# Designing a nanobody against Helicobacter acinonychis ribosomal protein uS8

Target, small ribosomal subunit protein uS8: MVNDIIADSLTRLRNASMRRLEFTQLYYAKIVVSILEIFKEKGFIKDFNIKDKDKKQSVYVQLAYDEKGYSKISEVKRLSKPGRRVYKQKNELKRFKNGYGVIVVSTSKGVITNEEAYRQNVGGEVLCSIW

Starting nanobody (numbered sequentially along the chain): QVQLVESGGGLVQAGDSLRVSCAGSGFFSRLKAMGWFRQAPGKEREFVASIVFDVWTLYADSVRGRFTISRDNAESMMYLQMNSLKPEDTAVYYCAADYASGFTSRRSESYDYWGQGTQVTVSS

A model of the two together, with the target as the first chain:
């Protein structure tokens, strides 16, 4: 049983990237899909897809690498955890890693990036960071 | 847990088409990846095509646009439609499969299950 499905998903992505795998599988959750949409848009993963198989939903991910074979993911970290939530105000969300990285934030406006949260004048729960 | 048997190989002329098939038994529908590899005499086995999670299809550059991989879970079959065949496509064609959820489809080491192969010969 998975107690923190976000942490599990990030660990699986990190491990697959370290092993230079082309594909990996994650457990399904709406929040995981929302995070992956951001990761894909920002180029940290190449693609993902959701499939029903044997009456279970699964998330399949195609990992991204540059032309030299280096992973597009340098680091991915779980921030807010069950039992120890982490929130930030909009003024703490303007920029991460000089703009090279992303913080994924759960806000009243949805699951969005730190820069989008800043533009929309909202703070929220910081789920994870990636660069 | 799965046994794989190829069929449909034969002798054809350059420019012809041929379909090779891979029949599976056992837990075919649970396979996460399936692919085709080929080996010409005196050469190493090389990647031809794969279908991963029933979502992505991948092809070697030498066959892209000419070959099409497909999979039919209801019939426990995988196919390779080979069009515009060239003498360079002459090889034994192997189907391969794997259940693992982490995967690199172009590497033969990623596949635990293999067929015995079917010969394709393309004469000029």
């Amino acid at each position: 049983m998975v107690n923190d499905i976000i942490a599990d998903s990030l660990t699986r992505l990190r491990n697959a990237s370290m092993r230079r795998l082309e594909f990996t599988q994650l457990y399904y959750a709406k929040i995981v899909v929302s995070i992956l949409e951001i990761f894909k848009e920002k180029g940290f993963i190449k693609d993902f897809n959701i499939k029903d198989k044997d009456k279970k939903q699964s998330v399949y991910v195609q990992l991204a690498y540059d032309e030299k074979g280096y992973s597009k993911i340098s680091e991915v970290k779980r921030l807010s955890k069950p039992g120890r939530r982490v929130y930030k105000q909009k003024n703490e969300l303007k920029r991460f890693k000089n703009g090279y990285g992303v913080i994924v934030v759960s806000t009243s406006k949805g699951v969005i990036t730190n820069e989008e949260a800043y533009r929309q004048n909202v703070g929220g729960e910081v789920l994870c960071s990636i660069w | 847990q799965v046994q794989l048997v190829e069929s449909g190989g034969g002798l054809v002329q350059a420019g012809d088409s041929l379909r090779v098939s891979c029949a599976g038994s056992g837990f075919f529908s649970r396979l996460k990846a399936m692919g085709w590899f080929r080996q010409a005499p005196g050469k190493e086995r090389e990647f031809v095509a794969s279908i991963v999670f029933d979502v992505w299809t991948l092809y070697a550059d030498s066959v892209r646009g000419r070959f099409t991989i497909s999979r039919d879970n209801a019939e426990s079959m995988m196919y390779l439609q080979m069009n515009s065949l060239k003498p360079e496509d002459t090889a034994v064609y192997y189907c391969a499969a794997d259940y693992a959820s982490g995967f690199t489809s172009r590497r033969s080491e990623s596949y635990d299950y293999w067929g015995q192969g079917t010969q394709v010969t393309v004469s000029s």

Every structure and outcome here is computed, so "tighter" and "weaker" describe predictions rather than measured affinities.

## Mutant 1: Leu58Phe

Leu58Phe, in CDR2, is predicted to bind far more weakly than the starting design. Leu58 rests against the target's Phe23, whereas with Phe58 the model cannot settle on a reliable complex. The binder's Val52, Phe53 and Trp56 also gather around that target ring, so a larger, rigid side chain may be hard to accommodate. The starting design remains the incumbent.

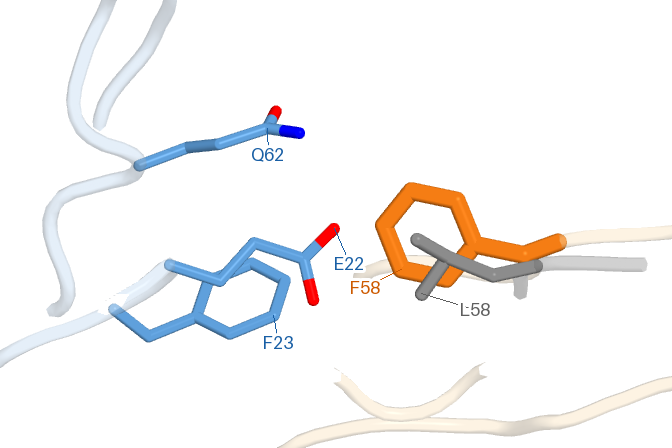
Leu58Phe near target Glu22, Phe23 and Gln62, with the old side chain gray, the new one orange and target residues blue. In every panel, a dashed line is a polar contact in that particular model; the text counts only contacts that most of the models share.

## Mutant 2: Arg30Ser

With Arg30Ser in CDR1, predicted affinity increases. Neither residue makes a consistent contact with the target, so the contacts don't explain the gain. Removing a positive charge near the target's Lys53 could help, but that is conjecture. This mutant becomes the incumbent.

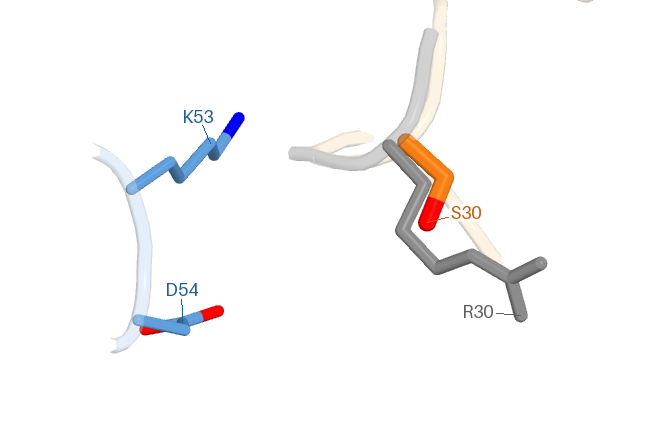
Arg30Ser with target Lys53 and Asp54.

## Mutant 3: Phe53Trp, Ser101Thr, Gly102Glu

Phe53Trp in CDR2, combined with Ser101Thr and Gly102Glu in CDR3, scores below the incumbent. Trp53 keeps the packing on target Phe23 and Tyr60 and also reaches Thr24. Thr101 preserves the backbone hydrogen bond and packing with target Gln25. Where Gly102 only grazed the target, Glu102 lies against Leu21 and Thr24 and forms a salt bridge with Arg19.

Added contacts evidently don't guarantee a better design. The bulky indole might fit awkwardly, but this mutant cannot separate the three changes, and none is kept.

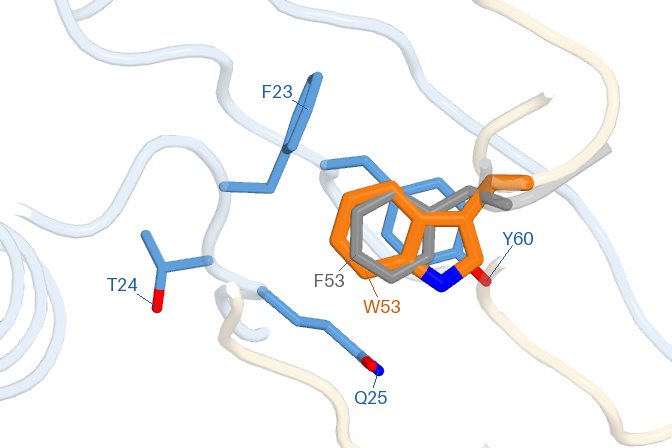
Phe53Trp with target Phe23, Thr24, Gln25 and Tyr60.

## Mutant 4: Phe53Ile, Val55Tyr, Phe103Glu

Together, Phe53Ile, Val55Tyr and Phe103Glu are predicted to be strongly deleterious. Ile53 retains target Tyr60 and gains packing and a backbone hydrogen bond with Lys51, but leaves Phe23. Tyr55 touches target Asn49 without Val55's contact to Lys51. Glu103 forms a salt bridge with target Arg19, giving up Phe103's packing on Phe23 and its backbone hydrogen bonds to Glu22 and Phe23.

The binder's Leu58 also comes off target Phe23, and Ser101 stops packing on Gln25. An exposed salt bridge is probably poor compensation for so much lost hydrophobic contact and backbone pairing. The incumbent stays.

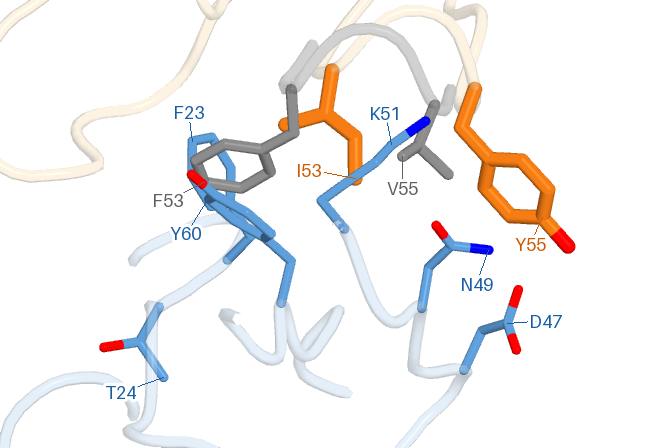
Phe53Ile and Val55Tyr with target Phe23, Thr24, Asp47, Asn49, Lys51 and Tyr60.

## Mutant 5: Ser101Thr

On its own, Ser101Thr is predicted to be neutral. Threonine still packs on target Gln25, although serine's backbone hydrogen bond to that residue is absent from this model. The extra methyl group seems tolerated, making it an unlikely sole cause of mutant 3's decline. Ser101 is retained.

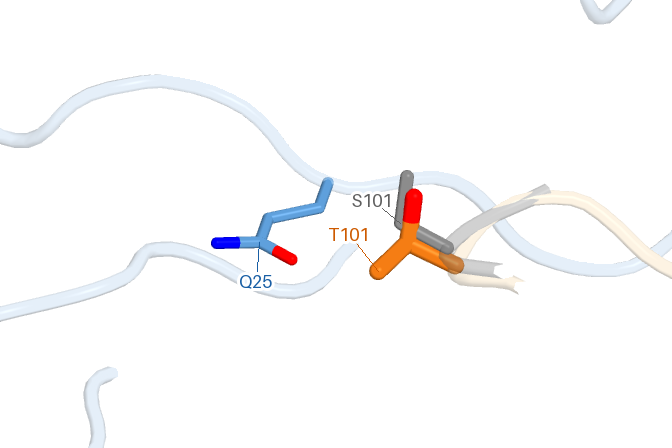
Ser101Thr beside target Gln25.

## Mutant 6: Lys32Asn, Ala33Leu, Gly102Glu

The mutant carrying Lys32Asn and Ala33Leu in CDR1, plus Gly102Glu, is predicted to bind more tightly. Lys32 donated a hydrogen bond to target Gln25, while Asn32 bonds to target Lys53 instead. Position 33 has no persistent target contact as either alanine or leucine. Glu102 again pairs with target Arg19 and packs on Leu21 and Thr24, now also hydrogen bonding to Thr24.

A longer side chain at 102 plausibly covers surface that glycine left open, though the credit belongs to the set. Glu102's presence here also points suspicion for mutant 3 toward Trp53, or that particular combination. All three changes enter the incumbent.

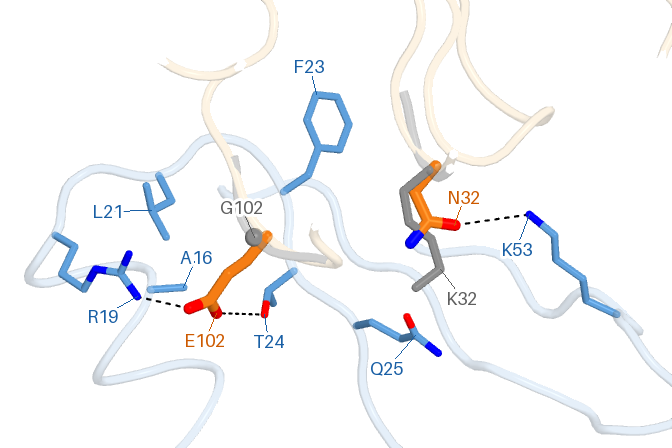
Gly102Glu and Lys32Asn with target Ala16, Arg19, Leu21, Phe23, Thr24, Gln25 and Lys53.

## Mutant 7: Leu31Phe, Phe103Gly, Thr104Ile

Predicted affinity decreases with Leu31Phe, Phe103Gly and Thr104Ile. Leu31 only brushed target Lys53, and Phe31 finds no lasting partner. Gly103 keeps the backbone hydrogen bonds to target Glu22 and Phe23 but has no ring to lay against Phe23. Ile104 packs on target Leu21 and Glu22, yet lacks the hydroxyl through which Thr104 bonded to the Glu22 backbone.

In CDR2, the binder's Asp54 loses a backbone hydrogen bond to target Lys51, and Trp56 loses contact with Asn49. The missing ring and hydroxyl are both reasonable suspects, and the changes are dropped.

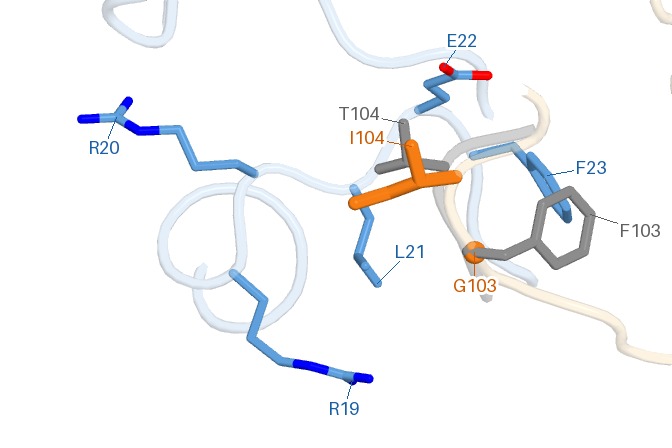
Thr104Ile and Phe103Gly with target Arg19, Arg20, Leu21, Glu22 and Phe23.

## Mutant 8: Asp98Thr, Thr104Asn

Asp98Thr with Thr104Asn, both in CDR3, scores above the incumbent. Position 98 makes no regular target contact before or after, so any effect is probably indirect, perhaps through loop shape. Asn104's amide preserves the hydrogen bond to the target's Glu22 backbone, while its packing shifts from Glu22 to Leu21.

The binder's Ser30 gains a backbone hydrogen bond to target Lys53, and its Asp54 loses the one to Lys51. These modest rearrangements don't reveal which change matters, and both are carried forward.

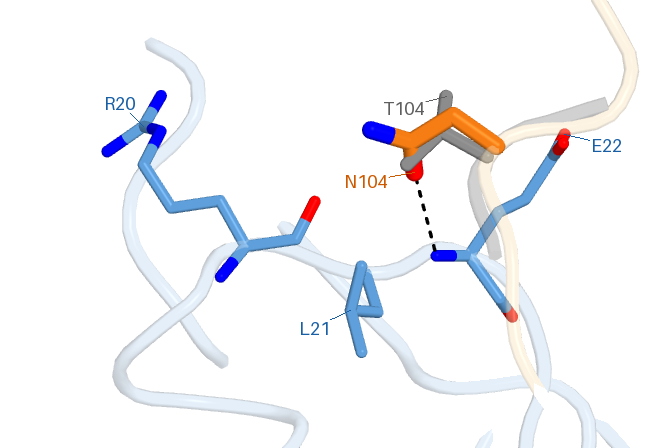
Thr104Asn with target Arg20, Leu21 and Glu22.

## Mutant 9: Ser101Thr

In this updated background, Ser101Thr leaves predicted affinity essentially unchanged. Thr101 keeps both the packing and the backbone hydrogen bond with target Gln25, while the binder's Ser30 loses its bond to target Lys53. Either small hydroxyl residue appears to serve, and the incumbent keeps serine.

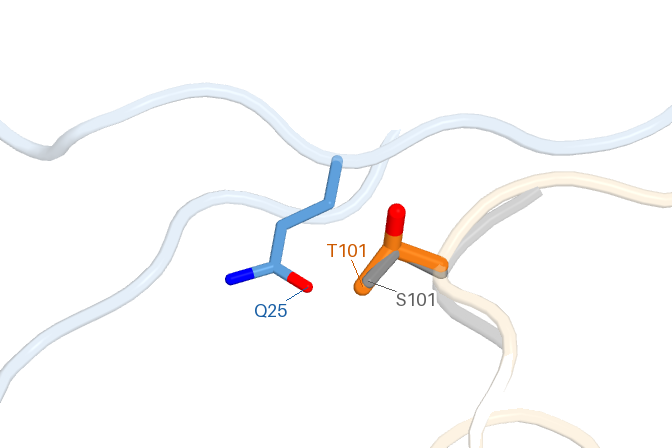
Ser101Thr next to target Gln25.

## Mutant 10: Val55Ile

Val55Ile is predicted to bind about as tightly as the incumbent. Isoleucine holds valine's contacts with target Asn49 and Lys51 and extends to Tyr60. There seems to be room for one more carbon, but little reward for it. Val55 stays.

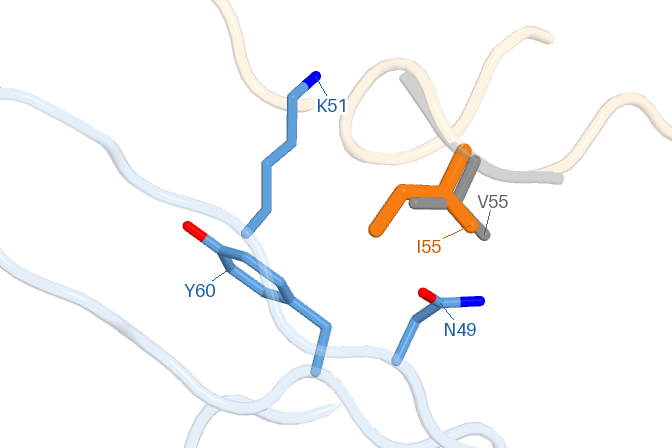
Val55Ile with target Asn49, Lys51 and Tyr60.

## Mutant 11: Asn104Ser

Asn104Ser scores level with the incumbent. The shorter serine gives up packing on target Leu21 but still hydrogen bonds to the Glu22 backbone. Threonine, asparagine and serine all make that bond and isoleucine does not, which suggests that a polar donor matters more here than the packing. Asn104 is kept.

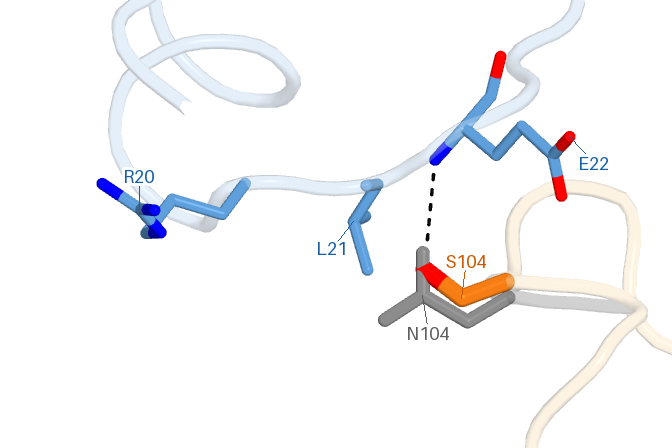
Asn104Ser with target Arg20, Leu21 and Glu22.

## Mutant 12: Trp56Lys, Leu58Phe

Trp56Lys paired with Leu58Phe makes the nanobody much less likely to bind, by the model. Trp56 spreads across target Phe23, Asp47, Phe48, Asn49, Tyr60 and Gln62 and hydrogen bonds to Asp47. Lys56 manages only packing and a salt bridge with Asp47 and a hydrogen bond to Gln62. Phe58 does touch target Phe23, but the binder's Val55 lifts off Asn49 and Lys51.

A thin, flexible lysine probably cannot replace an indole on this broad strand surface. However, Leu58Phe was already highly damaging alone, so the cost of losing Trp56 isn't isolated. Neither change is adopted.

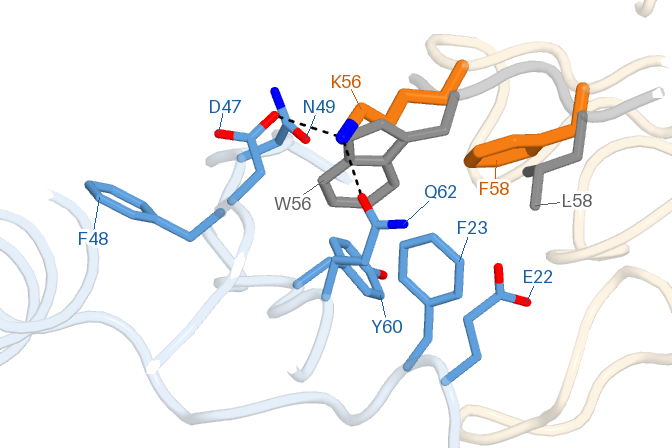
Trp56Lys and Leu58Phe with target Glu22, Phe23, Asp47, Phe48, Asn49, Tyr60 and Gln62.

## Mutant 13: Val55Pro

Predicted affinity falls sharply with Val55Pro. Valine packed on target Asn49 and Lys51, but the proline mutant yields no trustworthy bound arrangement. Since isoleucine is tolerated, the likely problem is the backbone. Proline restricts its angles and removes the amide hydrogen, which could distort the loop carrying the binder's Phe53 and Trp56. The incumbent stands.

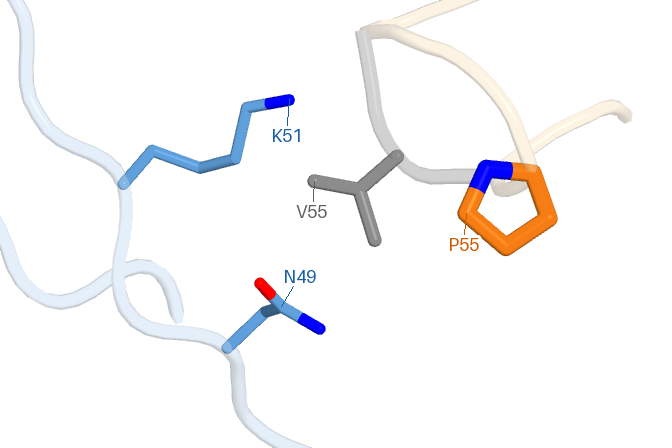
Val55Pro, laid onto the earlier design's pose, with target Asn49 and Lys51.

## Mutant 14: Glu102Arg

Glu102Arg reverses a charge and is predicted to be neutral. The salt bridge with target Arg19 gives way to two positive charges close together, and the hydrogen bond to Thr24 disappears. What survives is packing on target Leu21 and Thr24.

The salt bridge therefore looks dispensable. If this position contributes, it probably does so through the aliphatic stem that both residues offer. Glu102 remains.

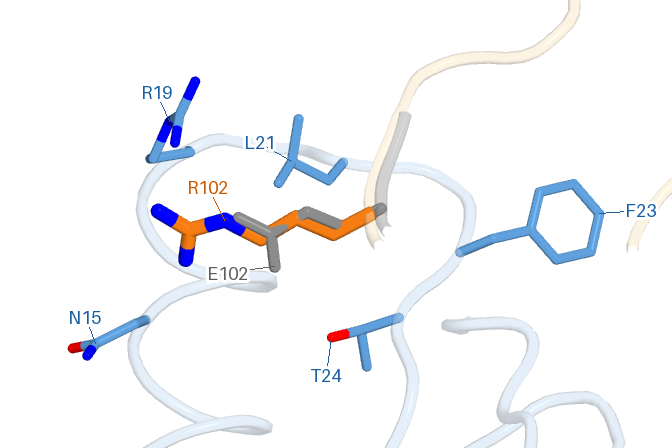
Glu102Arg with target Asn15, Arg19, Leu21, Phe23 and Thr24.

## Mutant 15: Val52Leu, Phe53Met, Glu102Phe

The combination of Val52Leu, Phe53Met and Glu102Phe scores far below the incumbent. Previously, Val52 and Phe53 packed on target Phe23, Phe53 also met Tyr60, and Glu102 engaged Arg19, Leu21 and Thr24. The mutant cannot be placed with confidence, so there are no new contacts to compare. All three replacements are hydrophobic, hinting that shape matters as well as greasiness. They are discarded.

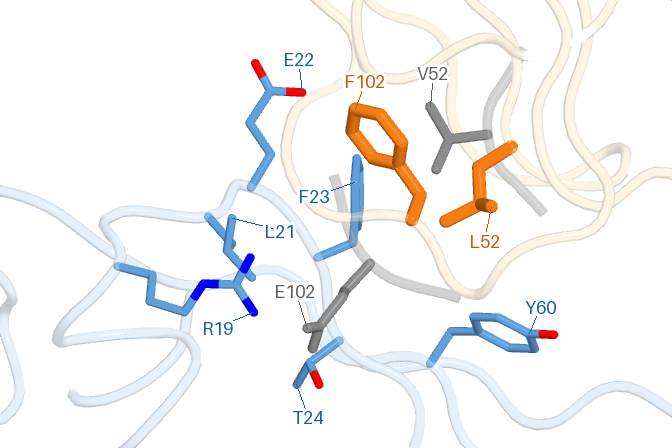
Glu102Phe and Val52Leu with target Arg19, Leu21, Glu22, Phe23, Thr24 and Tyr60.

## Mutant 16: Val52Thr, Glu102Tyr

Val52Thr plus Glu102Tyr is predicted to bind much more weakly. Again, no dependable complex emerges. Threonine would put a hydroxyl where valine offers target Phe23 a nonpolar surface, and tyrosine would put a rigid ring where flexible side chains lay along Leu21 and Thr24. This mutant and mutant 15 both alter Val52 and make 102 aromatic, so either could be responsible. The incumbent is unchanged.

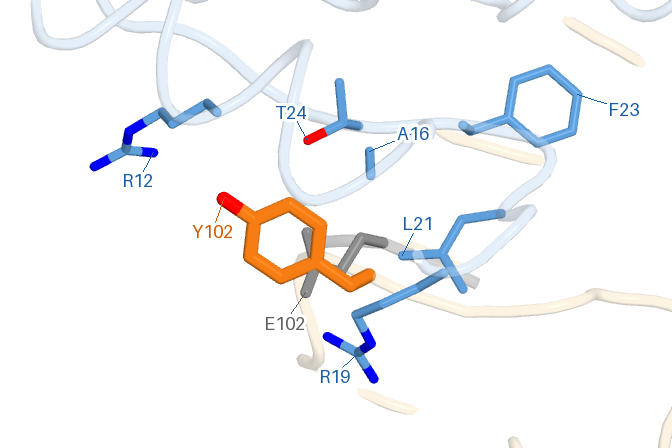
Glu102Tyr with target Arg12, Ala16, Arg19, Leu21, Phe23 and Thr24.

## The best design and what uS8 wants

Mutant 8 is the best overall, carrying Arg30Ser, Lys32Asn, Ala33Leu, Asp98Thr, Gly102Glu and Thr104Asn. Its interface is modelled with confidence, and it is predicted to bind far more tightly than the start.

Final sequence: QVQLVESGGGLVQAGDSLRVSCAGSGFFSSLNLMGWFRQAPGKEREFVASIVFDVWTLYADSVRGRFTISRDNAESMMYLQMNSLKPEDTAVYYCAATYASEFNSRRSESYDYWGQGTQVTVSS

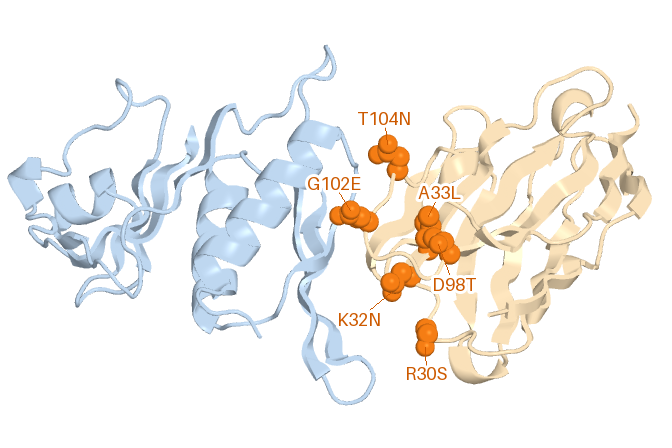
The final complex, with the target pale blue, the binder pale orange and side chains that differ from the start as orange spheres.

The predictions favor a closely fitted hydrophobic cluster around target Phe23, built from the binder's Val52, Phe53, Trp56, Leu58 and Phe103. Trp56 also spans the neighboring strands, with valine or isoleucine at 55 covering target Asn49 and Lys51.

In CDR3, they favor backbone pairing from binder positions 101 and 103 to target Gln25, Glu22 and Phe23, with Ser105 also bonding to Glu22. Serine or threonine suits 101, a long flexible residue of either charge suits 102, and a small hydrogen bond donor suits 104. In CDR1, serine is preferred to arginine at 30, and Asn32 offers target Lys53 a neutral polar partner.

The clearest things to avoid, by the model, are phenylalanine at 58 and proline at 55. Evidence from combined changes also argues against replacing Val52, Phe53, Trp56 or Phe103, putting an aromatic ring at 102, or trading hydrophobic packing for a salt bridge.